Designing a nanobody against a CdiI immunity protein domain

The target was a CdiI immunity protein domain-containing protein from Mycobacteriaceae.

Target sequence: MSDCPVPYDVEQFFGAYFHQDWPFEADDWQGIVDQYSGSATRTPRQLQTLATHIDELRGSCPDSELPTAMMDMGGFYDPRPEMTYTEWLGHVAERLRHHAATSDDSGASRTL

Starting nanobody, numbered sequentially along the chain: EVQLVESGGGLVQAGGSLRLSCVASGITVDEDVLAWYRQPPGNERDWVATIIEKLITYADSVKGRFTVSRDNAKNTLYLQMNSLEPEDTATYYCWDTDNAIWGQGTLVTVSS

Co-folded model of the target and the binder:
Amino acid sequence: MSDCPVPYDVEQFFGAYFHQDWPFEADDWQGIVDQYSGSATRTPRQLQTLATHIDELRGSCPDSELPTAMMDMGGFYDPRPEMTYTEWLGHVAERLRHHAATSDDSGASRTL
Amino acid sequence: EVQLVESGGGLVQAGGSLRLSCVASGITVDEDVLAWYRQPPGNERDWVATIIEKLITYADSVKGRFTVSRDNAKNTLYLQMNSLEPEDTATYYCWDTDNAIWGQGTLVTVSS
């Protein structure tokens, strides 16, 4: 039995944004994260919370079990062989936290 | 009005330790989602750590060396930094995610 707890917001994020047709929405996974984070309905707290829950998932779940967990969530992105799932999830969380810190800040690297 | 005031920065030799404080007013440190960020000279702000209720998460680059804690009686968030490296040189900021408020920052310089 897997001890991979998947919080509801993590499941919803990957299922809704990394769905089967995600390549029609963006050129790469960074673009998907940017679309989620750039929505007017996302608050800095939601972005920080999601990032924290993703870090918790990658810290508690062995990398060998993460492909199954991603499939169970309805996510269709596979970072291999360029990265492990653990590494990729860390980059996703980092990107979400960058967005959280710039949502009300004029100093963002992109116009927000 | 919410305010965050960082202190405890300074010059320290590589391998040394510092403890940063973030004194809060207008909130209680045990209710809000709080974070530490740092801005190395000439670079963007990078995430360091987040505390949400009982859950604390750290950037991979500081995990095992930095520790976040709270003192509710003093309404203060702490960042204990051990085994400091020159790469840790930065201005450290406390961030209240719920109110989108930054502190003024405290400079940490780690010399080799």
């Amino acid at each position: 039995m897997s001890d991979c707890p998947v919080p509801y917001d993590v499941e919803q994020f990957f299922g809704a944004y990394f769905h089967q047709d995600w390549p029609f929405e963006a050129d790469d996974w960074q673009g998907i994260v940017d679309q989620y984070s750039g929505s007017a309905t996302r608050t800095p707290r939601q972005l920080q919370t999601l990032a924290t829950h993703i870090d918790e998932l990658r810290g508690s779940c062995p990398d060998s079990e993460l492909p199954t967990a991603m499939m169970d969530m309805g996510g269709f992105y596979d970072p291999r062989p360029e990265m492990t799932y653990t590494e990729w999830l860390g980059h996703v969380a980092e990107r979400l936290r960058h967005h959280a810190a710039t949502s009300d800040d004029s100093g963002a690297s992109r116009t927000l | 009005e919410v305010q965050l005031v960082e202190s405890g920065g300074g010059l320290v030799q590589a391998g040394g330790s510092l403890r940063l404080s973030c004194v809060a007013s207008g909130i209680t440190v045990d209710e809000d989602v709080l974070a530490w960020y740092r801005q190395p000279p000439g670079n963007e702000r990078d995430w360091v750590a987040t505390i949400i209720e009982k859950l604390i998460t750290y950037a991979d680059s500081v995990k095992g060396r930095f520790t976040v804690s709270r003192d509710n009686a003093k309404n203060t968030l702490y960042l204990q930094m051990n085994s400091l490296e020159p790469e840790d040189t930065a201005t450290y900021y406390c961030w209240d995610t719920d109110n989108a408020i930054w502190g003024q920052g405290t400079l940490v310089t780690v010399s080799s």

All structures and binding effects here are model predictions, and experiments might show something different.

1. The first candidate changed E to D at position 31, T to Q at 97 and D to Y at 98. The binder's E31 grazed target R45, T97 rested against target P44, R45 and Q48, and D98 formed a salt bridge with R45. The predicted result was a large loss against the starting design, which remained the baseline. No reliable pose emerged. Removing the charge partner of R45 may have hurt, but the mutations could not be judged separately.

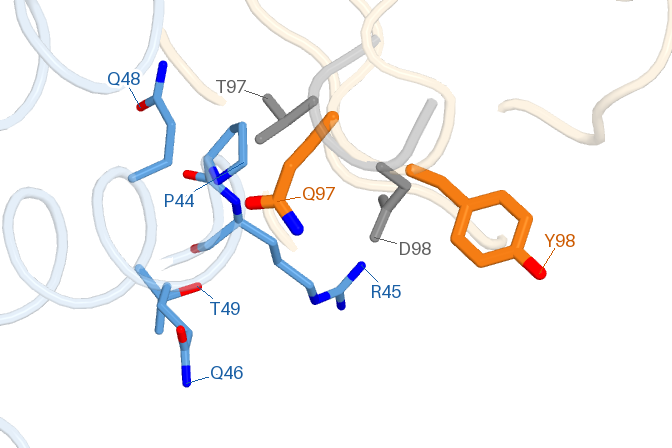
T to Q at 97 and D to Y at 98, overlaid on the earlier pose near target P44, R45 and Q48, with old side chains gray, new ones orange and target residues blue. Only one of the repeated predictions is pictured each time, with dashes for its possible hydrogen bonds; the text goes by what most predictions agree on, which may be fewer bonds.

2. Next came T to E at position 50, T to Y at 97 and D to W at 98. The binder's T50 hydrogen-bonded to target Q48, while the other two sat by R45 in CDR3, the third binding loop. The set strongly disfavored predicted binding and was dropped. Its placement was uncertain, though two aromatic rings could plausibly have crowded this patch.

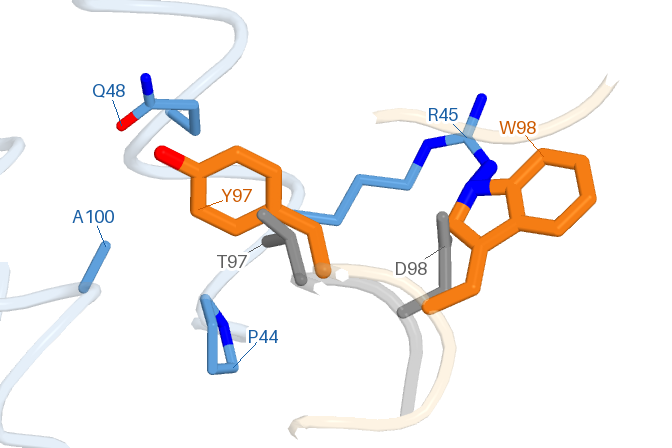
T to Y at 97 and D to W at 98, near target P44, R45 and Q48.

3. The binder was changed from T to V at position 57 in CDR2, where threonine hydrogen-bonded to target R97. No net effect on binding was predicted, and the baseline stayed. Valine lay against target T52, D55 and E56, so new packing may have offset the lost bond.

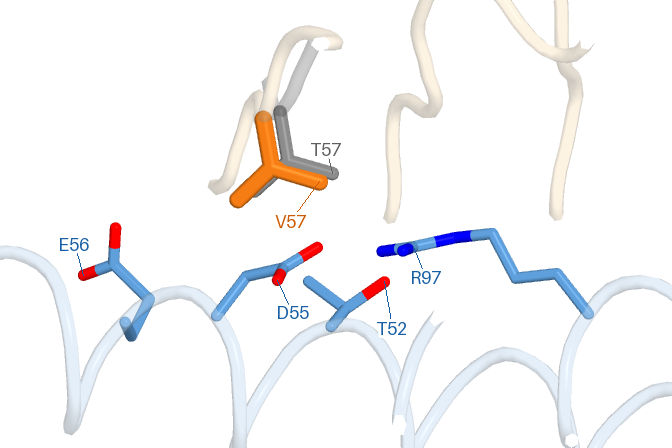
T to V at 57, with target T52, D55, E56 and R97.

4. This candidate changed L to R at position 55, a CDR2 leucine that leaned on target T52 and E56. Predicted affinity went up, making this the new baseline. Arginine formed a salt bridge with E56, and a positive charge probably suited that acidic neighbor better than a hydrocarbon did.

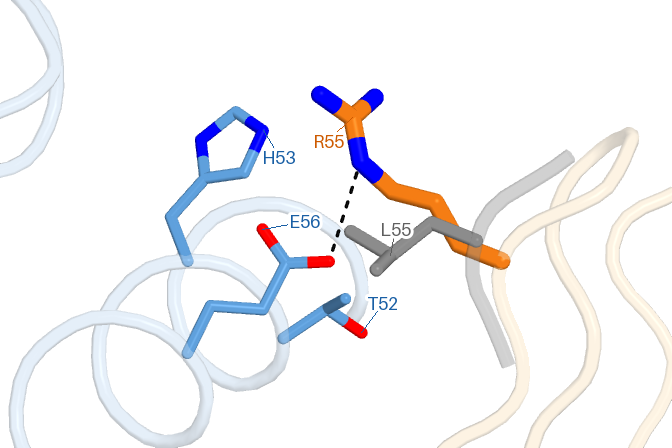
L to R at 55, with target T52, H53 and E56.

5. Three mutations came together: E to Q at position 31, A to N at 35 and A to N at 100. The binder's E31 and A35 only brushed target R45 and Q48, respectively, and its A100 had no lasting contact. Modelled binding was essentially unchanged, and none was kept. N35 hydrogen-bonded to target Q48 and N100 to the backbone of target D104, but the binder's T50 lost its bond to Q48. The gains and losses may have canceled.

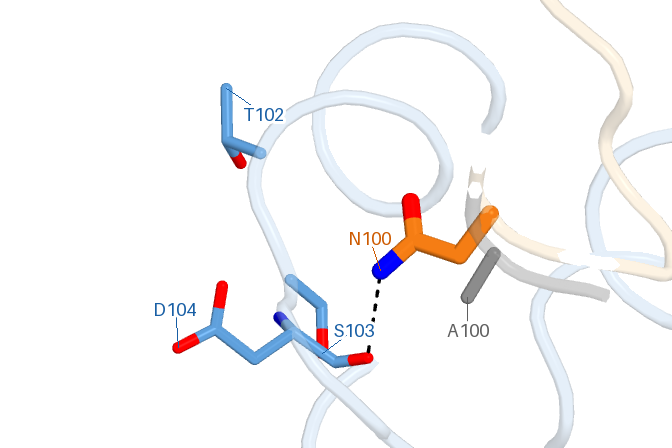
A to N at 100, beside target T102, S103 and D104.

6. In CDR1, V became A at position 33, where valine nestled against target R45 and Q48. The prediction was a loss, so valine stayed. Alanine reached only R45, suggesting that it was too short to fill the space.

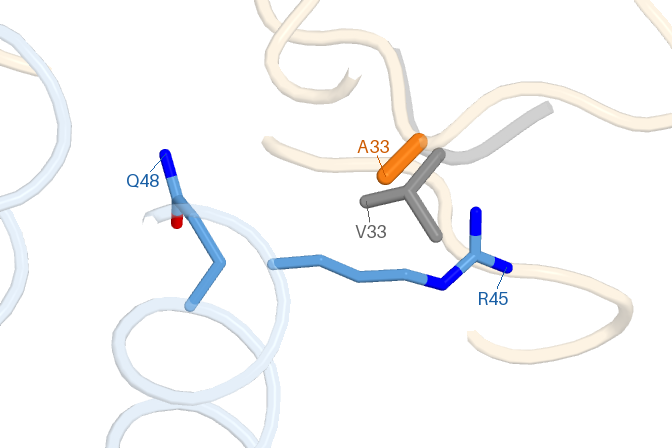
V to A at 33, with target R45 and Q48.

7. The same valine, beside target R45 and Q48, was changed from V to T at position 33. This heavily disfavored computed binding and was discarded. The complex had no dependable pose. Threonine is shaped like valine but carries a hydroxyl, so the site probably preferred a nonpolar side chain.

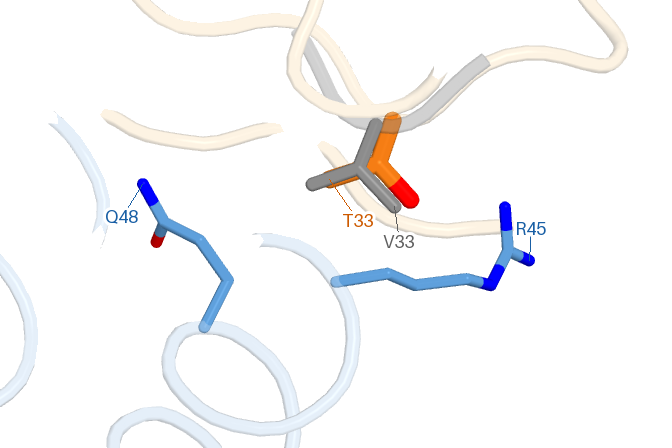
V to T at 33, with target R45 and Q48.

8. The binder was changed from R to W at position 55, the salt-bridge partner of target E56. Predicted binding was impaired, and arginine stayed. Tryptophan only skimmed target T52 and E56, and the binder's I52 lost contact with target T49. Bulk apparently could not replace charge.

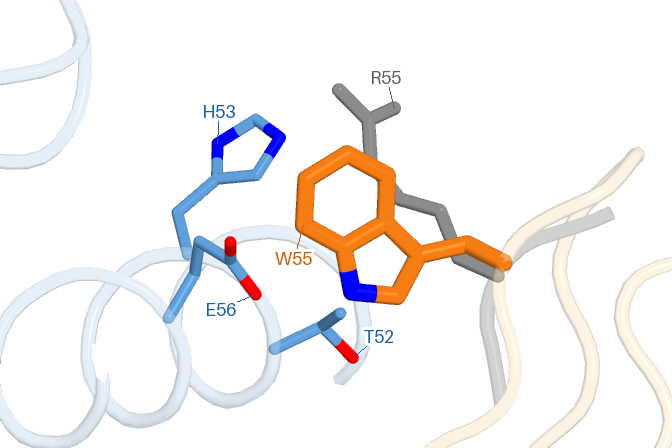
R to W at 55, with target T52, H53 and E56.

9. The arginine paired with target E56 was also changed from R to N at position 55. Expected affinity went down, leaving the baseline in place. Asparagine hydrogen-bonded to E56, but this neutral contact seemed to be worth less than the salt bridge.

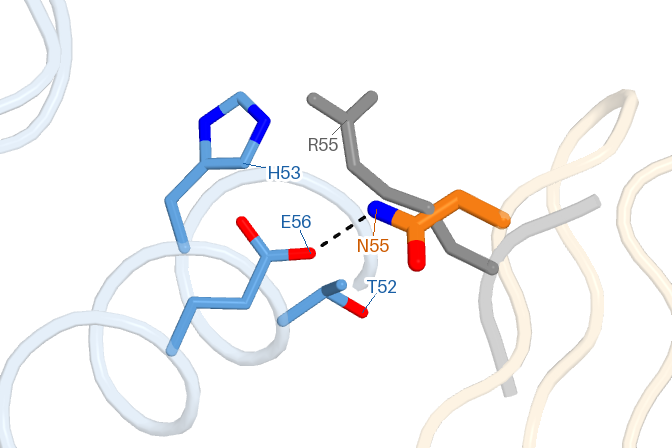
R to N at 55, with target T52, H53 and E56.

10. In CDR3, T became V at position 97, where threonine touched target P44 and Q48. Predicted binding improved, and this became the baseline. Valine also reached target R45, and the binder's W95 settled against target P44, Q48 and A100, although V33 lost touch with Q48. A methyl in place of the hydroxyl likely suited the proline ring and the carbon stretches of nearby side chains.

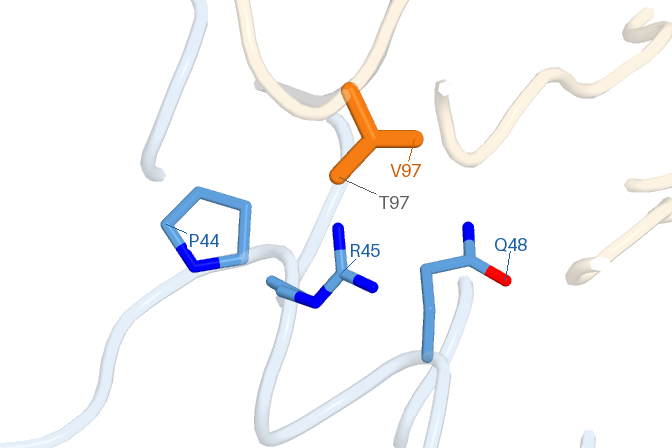
T to V at 97, with target P44, R45 and Q48.

11. This candidate combined T to P at position 50, R to Y at 55 and A to L at 100. The old residues respectively hydrogen-bonded to target Q48, paired with E56 and grazed D104. The forecast was a large loss, and the baseline held. The binder could not be placed with confidence. Losing two polar contacts was a plausible cause, and proline may have distorted the backbone.

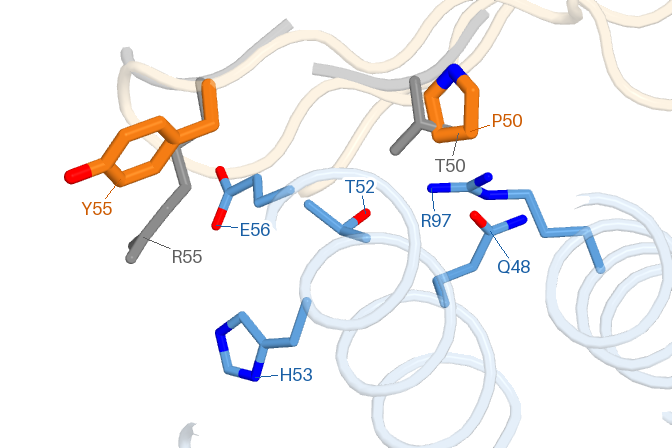
T to P at 50 and R to Y at 55, overlaid on the earlier pose near target Q48, T52 and E56.

12. Next were V to I at position 33, W to Q at 95 and A to F at 100. The binder's V33 touched target R45, and its A100 brushed D104. Its W95 lay across target P44, Q48, A100, A101 and D104, hydrogen-bonding to the last. The set was neutral for predicted binding and was not kept. I33 still met R45, Q95 made only faint contact, and F100 covered target P44, A101, T102 and D104. One ring may have made up for the other.

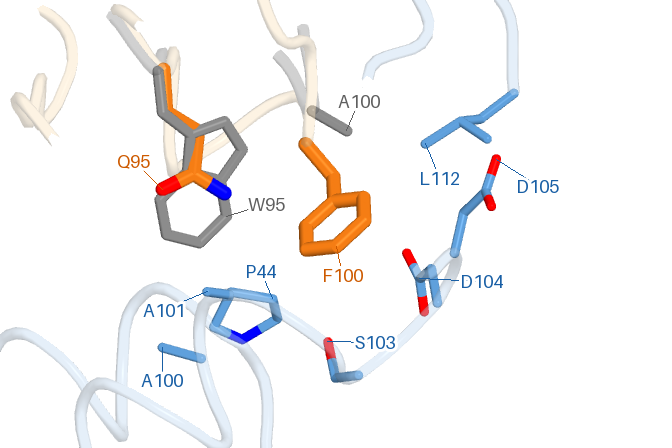
W to Q at 95 and A to F at 100, near target P44, A100, A101 and D104.

13. The current baseline was changed from T to V at position 57, again removing the hydrogen bond to target R97. No net effect was computed, so threonine stayed. Valine rested on target T52, while the binder's W95 lost contact with Q48. The hydrogen bond again looked dispensable.

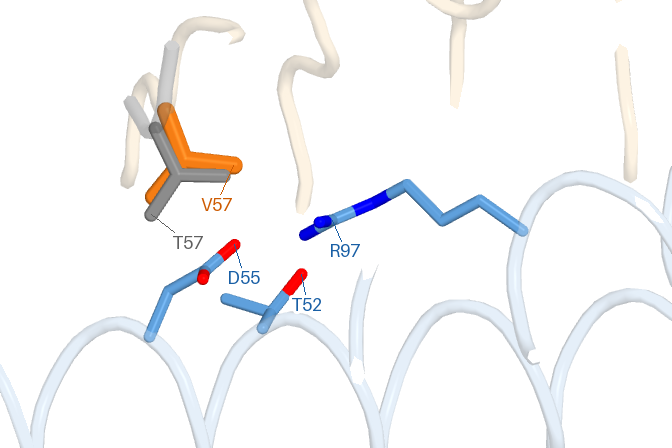
T to V at 57, with target T52, D55 and R97.

14. T to V at position 57 was joined by A to R at 59 and A to F at 100. The threonine bonded to target R97, the first alanine had no stable contact, and the second skimmed target D104. Predicted affinity rose, and all three entered the baseline. V57 met target T52, R59 formed a salt bridge with E94, and F100 lay against P44 and D104. Since valine alone had been neutral, the new charge pair, the ring or the combination probably supplied the gain.

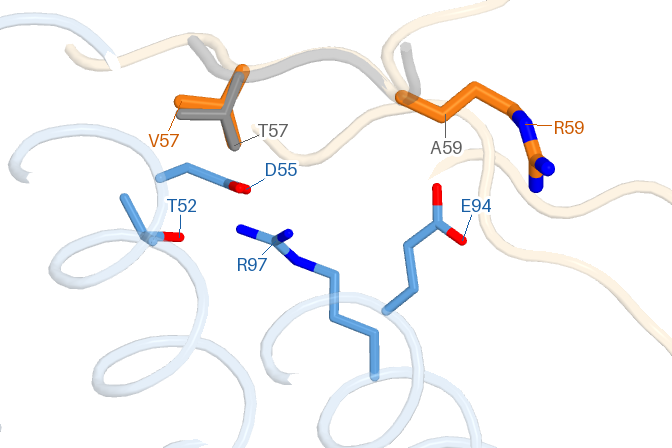
T to V at 57 and A to R at 59, with target T52, D55, E94 and R97.

15. This candidate changed I to Y at position 52, R to N at 55 and F to L at 100. The old residues contacted target T52, E56, and P44 with D104, respectively. Modelled binding was greatly reduced, and the set was dropped. Y52 merely grazed target R45, N55 traded the salt bridge for a hydrogen bond, and L100 kept only P44. Asparagine had already fared worse alone, and the thinner packing may have added to that.

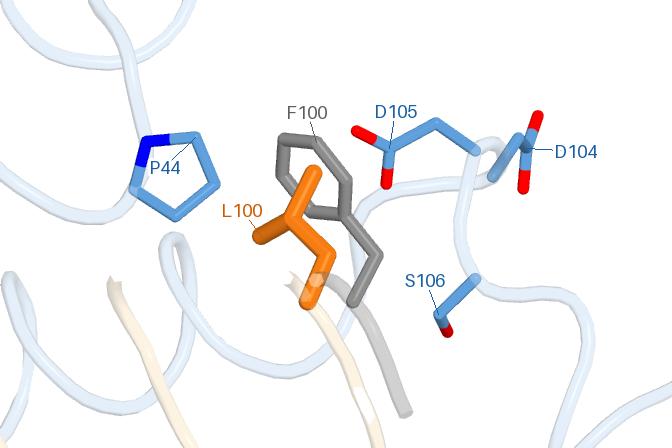
F to L at 100, near target P44 and D104.

16. W became Q at position 95, where tryptophan sat against target P44, A100 and A101. The prediction was no change, and the baseline stayed. Glutamine made only light contact, but the binder's F100 spread onto target A101 and T102 and its T50 packed against Q48, perhaps compensating.

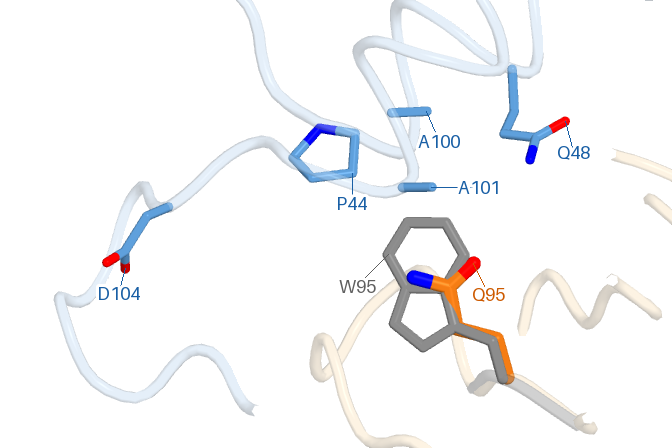
W to Q at 95, with target P44, Q48, A100, A101 and D104.

17. This candidate combined V to I at position 33, I to P at 56 and W to Q at 95. The valine touched target R45, the isoleucine had no consistent contact, and the tryptophan covered target P44, A100 and A101. Together they favored predicted binding and became the baseline. I33 reached both R45 and Q48, Q95 sat loosely, and F100 extended onto target A101 and T102. However, R59 lost its salt bridge to E94, and V97 lost contact with R45. P56 stayed off the target but may have stiffened CDR2. No single mutation could be credited.

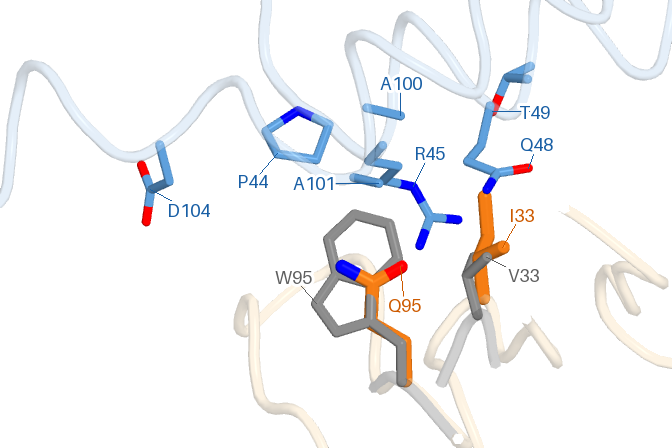
W to Q at 95 and V to I at 33, near target P44, R45, Q48 and A101.

That last candidate was the best overall, with a confidently modelled interface and far better predicted binding than the start. Its new residues were I33, R55, P56, V57, R59, Q95, V97 and F100.

Final sequence: EVQLVESGGGLVQAGGSLRLSCVASGITVDEDILAWYRQPPGNERDWVATIIEKRPVYRDSVKGRFTVSRDNAKNTLYLQMNSLEPEDTATYYCQDVDNFIWGQGTLVTVSS

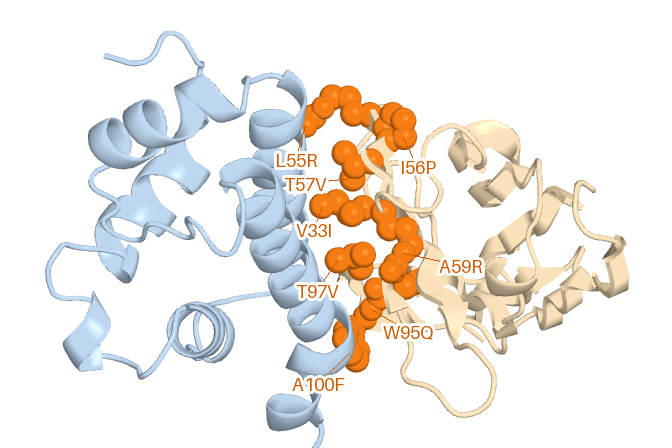
The final complex, with the target pale blue, the binder pale orange and side chains that differ from the start as orange spheres.

On this helical surface, the predictions favored compact nonpolar side chains around target P44, R45 and Q48: valine or isoleucine at binder position 33 and valine at 97. They also favored arginine at 55, opposite target E56. The best design had phenylalanine at 100 covering target P44, A101, T102 and D104, while position 57 accepted threonine or valine and 95 accepted tryptophan or glutamine.

Other binder contacts were retained without being tested alone. D98 and D60 paired with target R45 and R58, and Y37 and T50 hydrogen-bonded to Q48. The binder's I52, W47 and W102 rested on target T52, R97 and A101, respectively.

The predictions argued against alanine or threonine at 33 and against giving up the positive charge at 55. Candidates that put bulkier residues at both 97 and 98, or replaced T50 or I52, also fared much worse, though those changes always came with other mutations.